Student: The target is the plasmid stabilization system protein ParE, from the Chryseobacterium group: MFQIKWTKKALLSLAETLEYWNTHNSSETYSKKLRLEVKKKQLELSENPKIGIKTAFDEIYKIKILKYYSLFFRFQNDKIEILAFWDNRRNPDNLEL

The starting minibinder has 85 residues: NPMTKAQVRELSRIAIERLKASPEDDLEALAPVGKSHAEILRMAQDILAKGKKEKGAKTKAEAARKMDIPVLLQLLMILAHYDPQ

How does it sit?

Tutor: All structures and outcomes here are computed, not measured in an experiment. The binder's first helix lies against target Lys8, Leu12, Ala15, Glu16 and Glu19, and the following loop reaches target Lys5. Its fourth helix and tail meet target Trp6, Leu11, Ala15, Arg35, Lys39 and Gln42.

Student: Taking that as the parent sequence, what does E24F do? This loop glutamate only grazes target Lys8.

Tutor: It comes out behind in the prediction, with no reliable pose. Phenylalanine may be poorly buried there, but so faint a contact explains little.

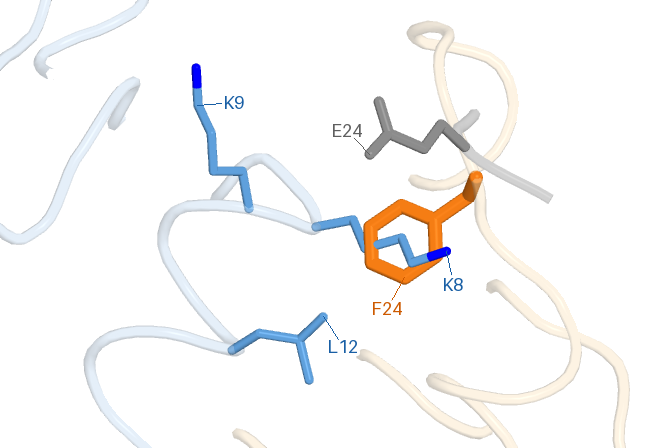
E24F is overlaid on the parent's pose, with the old side chain gray, the new one orange, and target Lys8, Lys9 and Leu12 blue. Each close-up shows one of several predicted models, with close polar atoms joined by dashes; a bond that most other predictions lack is treated as absent in the text.

Student: What about L19F with L73F? Binder Leu19 hydrogen-bonds to target Lys8 through backbone and touches target Leu12, while binder Leu73 rests against that lysine.

Tutor: By the model, this design is less likely to bind. Its placement is uncertain; perhaps one or both rings crowd the site.

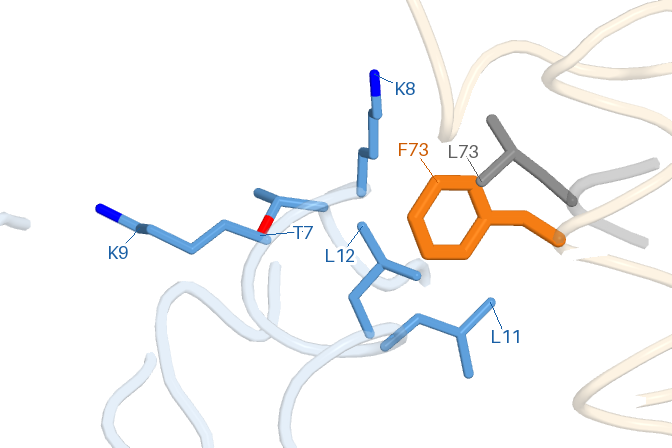
L73F is overlaid on the parent's pose near target Lys8, Leu11 and Leu12.

Student: And R13K with P84D? The arginine forms a salt bridge with target Glu19, and the tail proline brushes target Arg35.

Tutor: The pair falls far behind in the prediction, without a dependable pose. Lysine's shorter reach or the loss of proline's rigidity could be responsible.

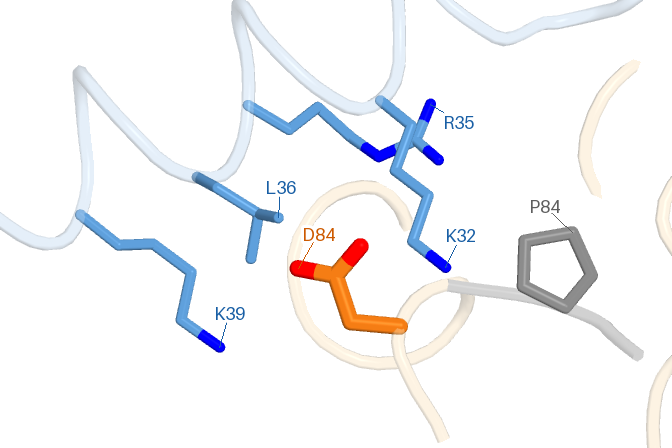
P84D is overlaid on the parent's pose near target Lys32, Arg35 and Lys39.

Student: I16K changes a first-helix residue nestled against target Leu12, Ala15 and Glu16. How does it fare?

Tutor: Binding is far less likely, by the model, and no clear pose emerges. That largely nonpolar patch probably resists a buried charge.

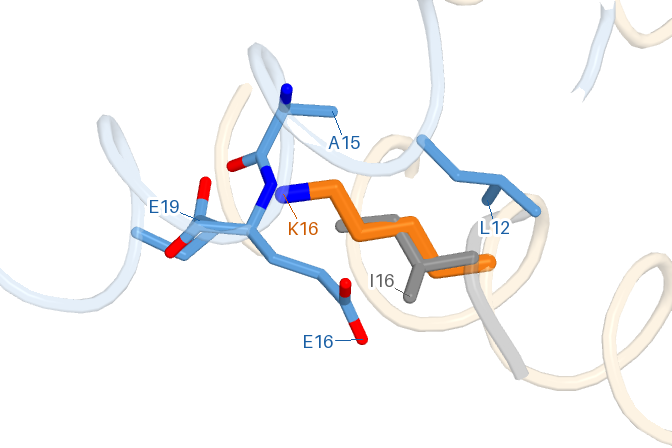
I16K is overlaid on the parent's pose near target Leu12, Ala15 and Glu16.

Student: Next come L30V, H81M and D83L. The leucine touches target Lys5, the histidine contacts target Lys39 and hydrogen-bonds to Gln42, and the aspartate pairs with target Arg35.

Tutor: This design comes out far ahead in the prediction and becomes the parent sequence. Binder Val30 makes a backbone-to-backbone hydrogen bond with target Trp6, Met81 lies against target Leu14, Val38 and Lys39, and Leu83 has no lasting partner. Flexible, nonpolar methionine plausibly suits that surface, though no mutation is tested alone.

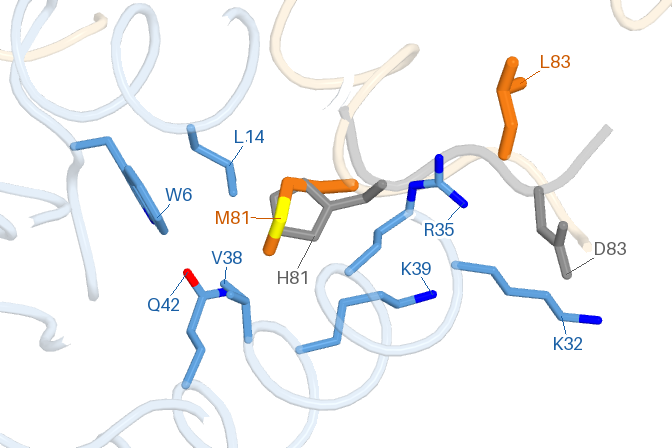
H81M and D83L are shown with target Leu14, Arg35, Val38, Lys39 and Gln42.

Student: What of L19W with E24R? The leucine still meets target Lys8 and Leu12, and the glutamate hardly reaches Lys8.

Tutor: The model rates it more likely to bind, so it is the new parent sequence. Binder Trp19 keeps the backbone hydrogen bond and covers both target residues, while Arg24 stays peripheral. Binder Ser22 and Asp25 also engage target Lys8. The broad ring may help by shielding the lysine's hydrocarbon stem, although the arginine could contribute.

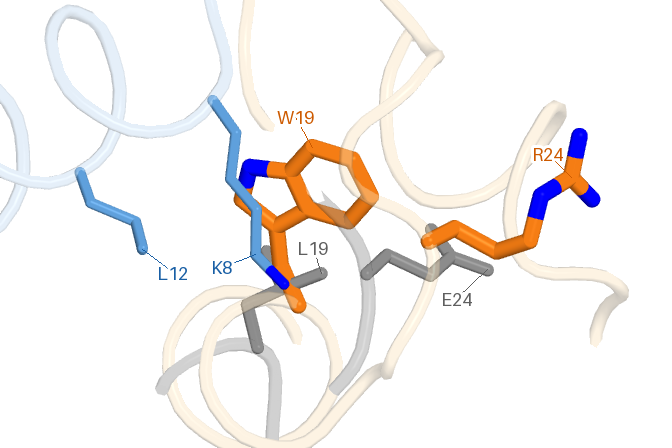
L19W and E24R are shown with target Lys8 and Leu12.

Student: How about R9N, R13H and W19L? Binder Arg9 meets target Asn22 and Glu28, Arg13 pairs with target Glu19, and Trp19 covers target Lys8 and Leu12.

Tutor: They come out behind in the prediction. The pose shifts, Asn9 and His13 offer hydrogen bonds in place of salt bridges, and Leu19 no longer covers target Lys8. Any of these could matter.

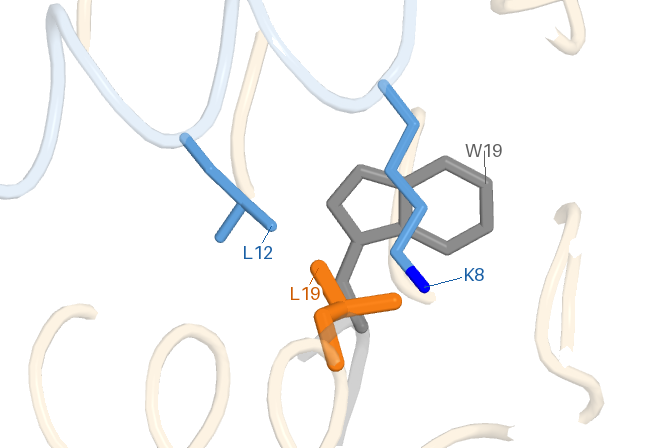
W19L is shown with target Lys8 and Leu12.

Student: Consider L27V, A31I and L76Y. Binder Leu27 skims target Trp6 and Lys8, Ala31 pairs backbones with target Ile4, and Leu76 touches target Leu11.

Tutor: By the model, that design is much less likely to bind. Val27 gains a backbone bond to target Lys8, Ile31 adds target Trp6 and Gln42, and Tyr76 adds target Ala15. However, binder Arg13 loses target Glu19, so the extra bulk may displace the first helix.

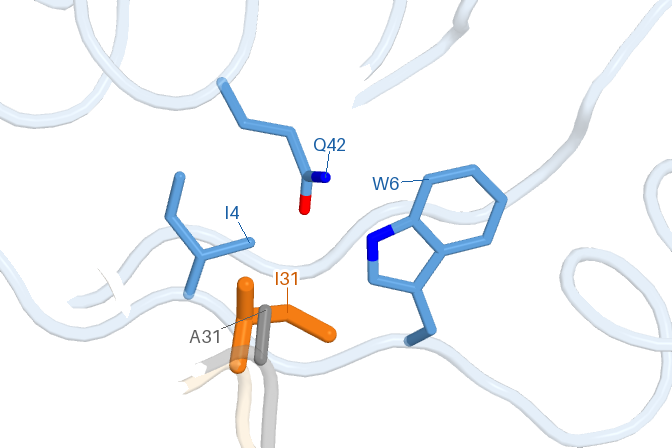
A31I is shown with target Ile4, Trp6 and Gln42.

Student: And R13A, I16M and A80F? The arginine pairs with target Glu19, and the other two touch target Ala15.

Tutor: The prediction puts this far behind. Binder Met16 moves to target Leu12 and Phe80 reaches target Leu18, but Ala13 holds nothing steadily. The missing salt bridge is one plausible cause.

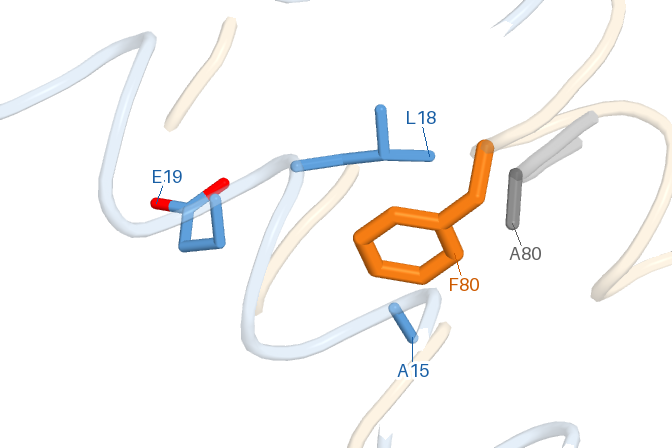
A80F is shown with target Ala15, Leu18 and Glu19.

Student: What happens with R24K, L76F and A80L? The arginine grazes target Lys8, the leucine touches target Leu11, and the alanine target Ala15.

Tutor: They come out about level in the prediction, so the parent sequence stays. Lys24 gains a backbone hydrogen bond to target Lys8, Phe76 meets target Ala15, and Leu80 makes only glancing contacts. Binder Arg13 loses its salt bridge, which gains around target Lys8 may offset.

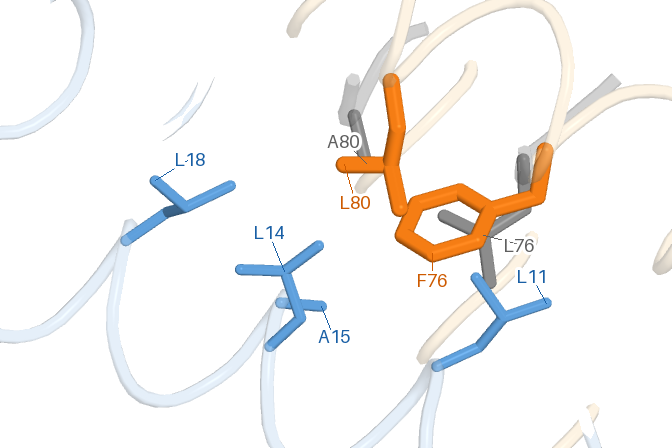
A80L and L76F are shown with target Leu11, Leu14, Ala15 and Leu18.

Student: Take I16M with V30E. The isoleucine sits on target Ala15, and the valine on target Gln3 and Lys5.

Tutor: Binding becomes far less likely, by the model, with no trustworthy pose. Both positions may prefer branched nonpolar side chains, but their effects cannot be separated.

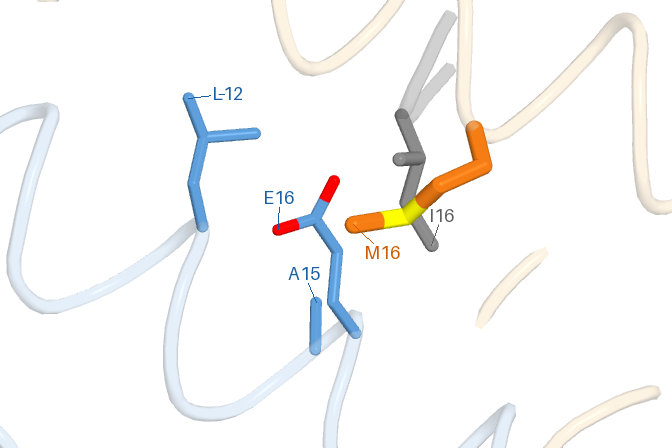
I16M is overlaid on the parent's pose near target Leu12, Ala15 and Glu16.

Student: What about L83D alone? This tail leucine just brushes target Arg35.

Tutor: It comes out ahead in the prediction and is carried forward as the parent sequence. The restored aspartate forms a salt bridge with target Lys32, so an acid seems to suit this basic stretch. That suggests the earlier design containing D83L advanced through its other mutations.

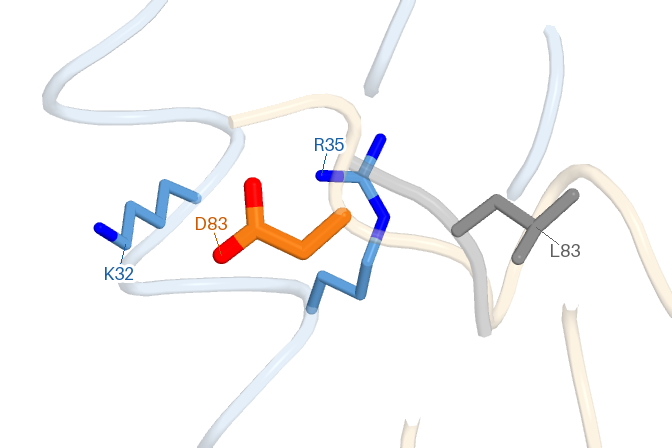
L83D is shown with target Lys32 and Arg35.

Student: And S22E with M81S? The serine has a backbone hydrogen bond to target Lys8, and the methionine lies against target Val38 and Lys39.

Tutor: This lands far behind in the prediction and cannot be placed reliably. Serine is probably too small and polar to replace methionine, though the loop mutation may also hurt.

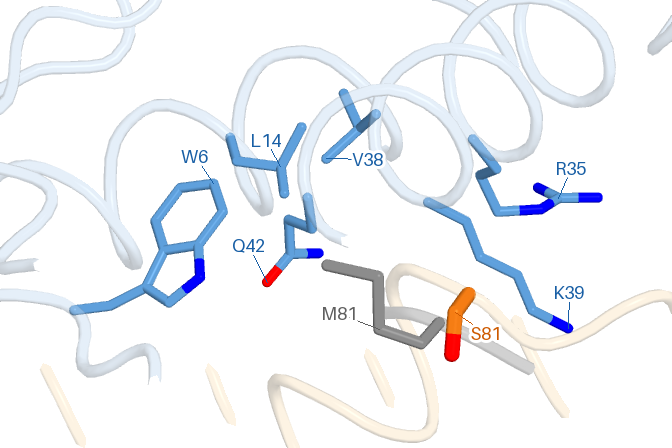
M81S is shown with target Leu14, Val38 and Lys39.

Student: How do A29Y and P84W fare? The alanine pairs backbones with target Trp6, while the proline skims target Glu28 and Arg35.

Tutor: The design is far less likely to bind, by the model. Tyr29 keeps the pairing and adds target Lys8 and Leu11, and Trp84 settles on the proline's neighbors. Yet binder Trp19 loses its hydrogen bond to target Lys8, suggesting that the new bulk disturbs the existing fit.

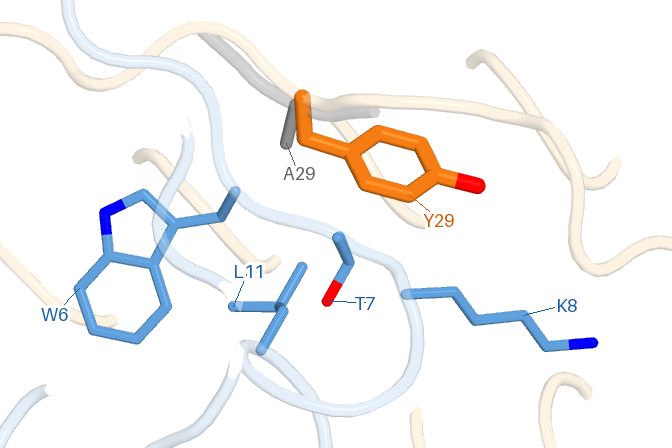
A29Y is shown with target Trp6, Lys8 and Leu11.

Student: What of I16R, W19L and R24E? The isoleucine touches target Ala15 and Glu16. The other two have backbone hydrogen bonds to target Lys8, with the tryptophan also covering it and Leu12.

Tutor: Together they come out far behind in the prediction. Binder Arg16 reaches target Leu12, Ala15 and Glu19, while Arg13 loses that glutamate. Leu19 keeps only its hydrogen bond, and Glu24 scarcely makes contact. Competing arginines and thinner packing are both possible causes.

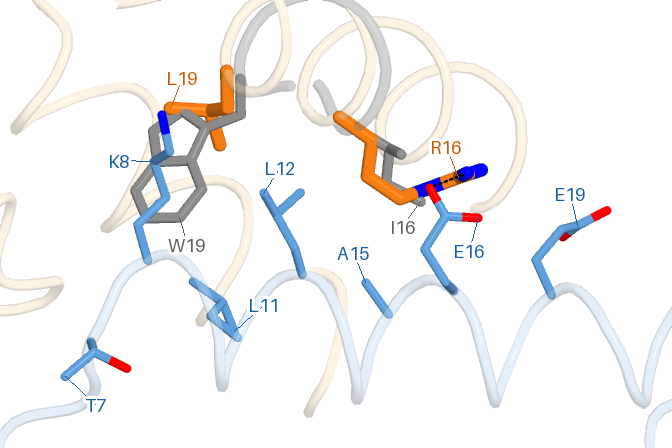
I16R and W19L are shown with target Lys8, Leu12, Ala15 and Glu19.

Student: And R9K, L76W and M77Q? The arginine engages target Glu19, Asn22 and Thr23, the leucine target Leu11 and Ala15, and the methionine target Trp6 and Leu11.

Tutor: The model makes binding less likely. Trp76 spreads onto target Leu14 and Leu18, and Gln77 keeps the methionine's partners, but binder Lys9 and Arg13 both lose target Glu19. Those losses, or a polar group on a nonpolar surface, may outweigh the added packing.

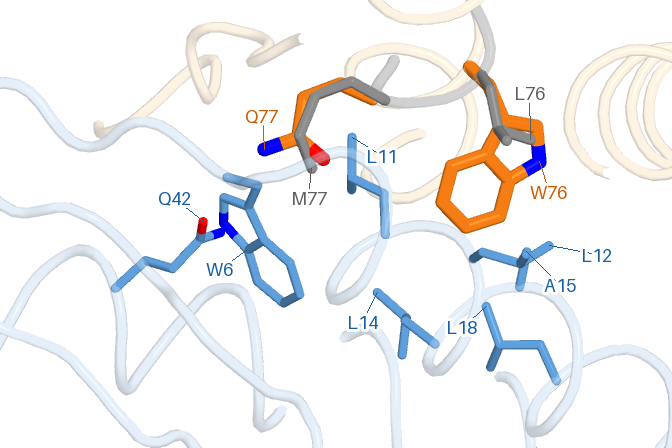
L76W and M77Q are shown with target Trp6, Leu11, Leu14, Ala15 and Leu18.

Student: What about W19L with Y82L? The tryptophan covers target Lys8 and Leu12, and the tyrosine has a backbone hydrogen bond to target Arg35.

Tutor: It falls far behind in the prediction. Leu19 stops covering target Lys8, Leu82 turns to target Trp6 and Leu14, and the pose shifts, taking binder Glu28 off target Lys5, Trp6 and Thr7. Either mutation might drive that rearrangement.

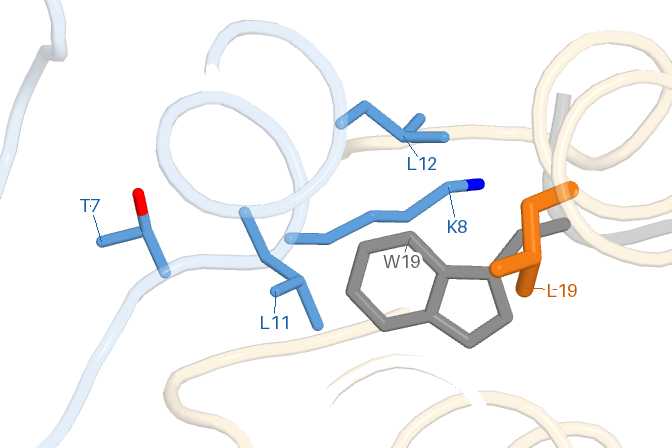
W19L is shown with target Thr7, Lys8, Leu11 and Leu12.

Student: Which design ranks best overall?

Tutor: The one carrying L19W, E24R, L30V and H81M, with Asp83 as at the start. It comes out far ahead of the starting design in the prediction, with a confidently modelled interface: NPMTKAQVRELSRIAIERWKASPRDDLEAVAPVGKSHAEILRMAQDILAKGKKEKGAKTKAEAARKMDIPVLLQLLMILAMYDPQ

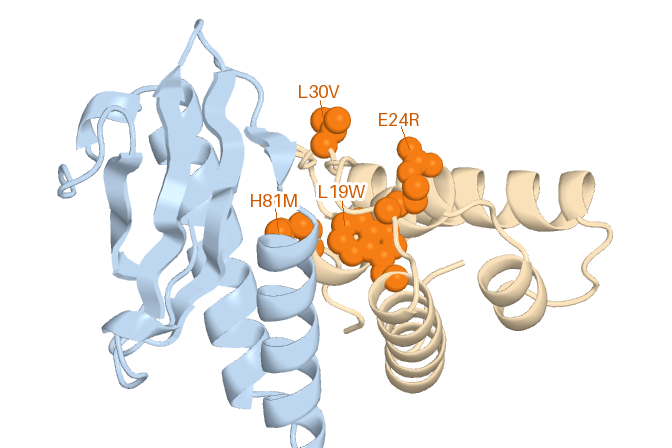
The whole final complex shows the target in pale blue, the binder in pale orange, and side chains that differ from the start as orange spheres.

Student: So what does this target want from a binder?

Tutor: The predictions favor a nonpolar center with complementary charges around it. In the binder's first helix, that means branched Ile16 on target Ala15 and broad Trp19 over target Lys8 and Leu12. Binder Arg9 and Arg13 supply long, positive side chains for target Glu19, as Lys20 does for target Glu16. In the loop, compact Ala29, Val30 and Ala31 follow the target strand, with the alanines pairing to its backbone. In the fourth helix, nonpolar Leu76, Met77 and Met81 cover target Trp6, Leu11, Ala15 and Val38, and the tail's acidic Asp83 meets target Lys32.

The predictions argue against positive charge at binder position 16 and phenylalanine at 24. More tentatively, since those mutations came in groups, they disfavor shrinking 19 or 81, enlarging 29 or 31, and adding bulk at the expense of the salt bridges to target Glu19.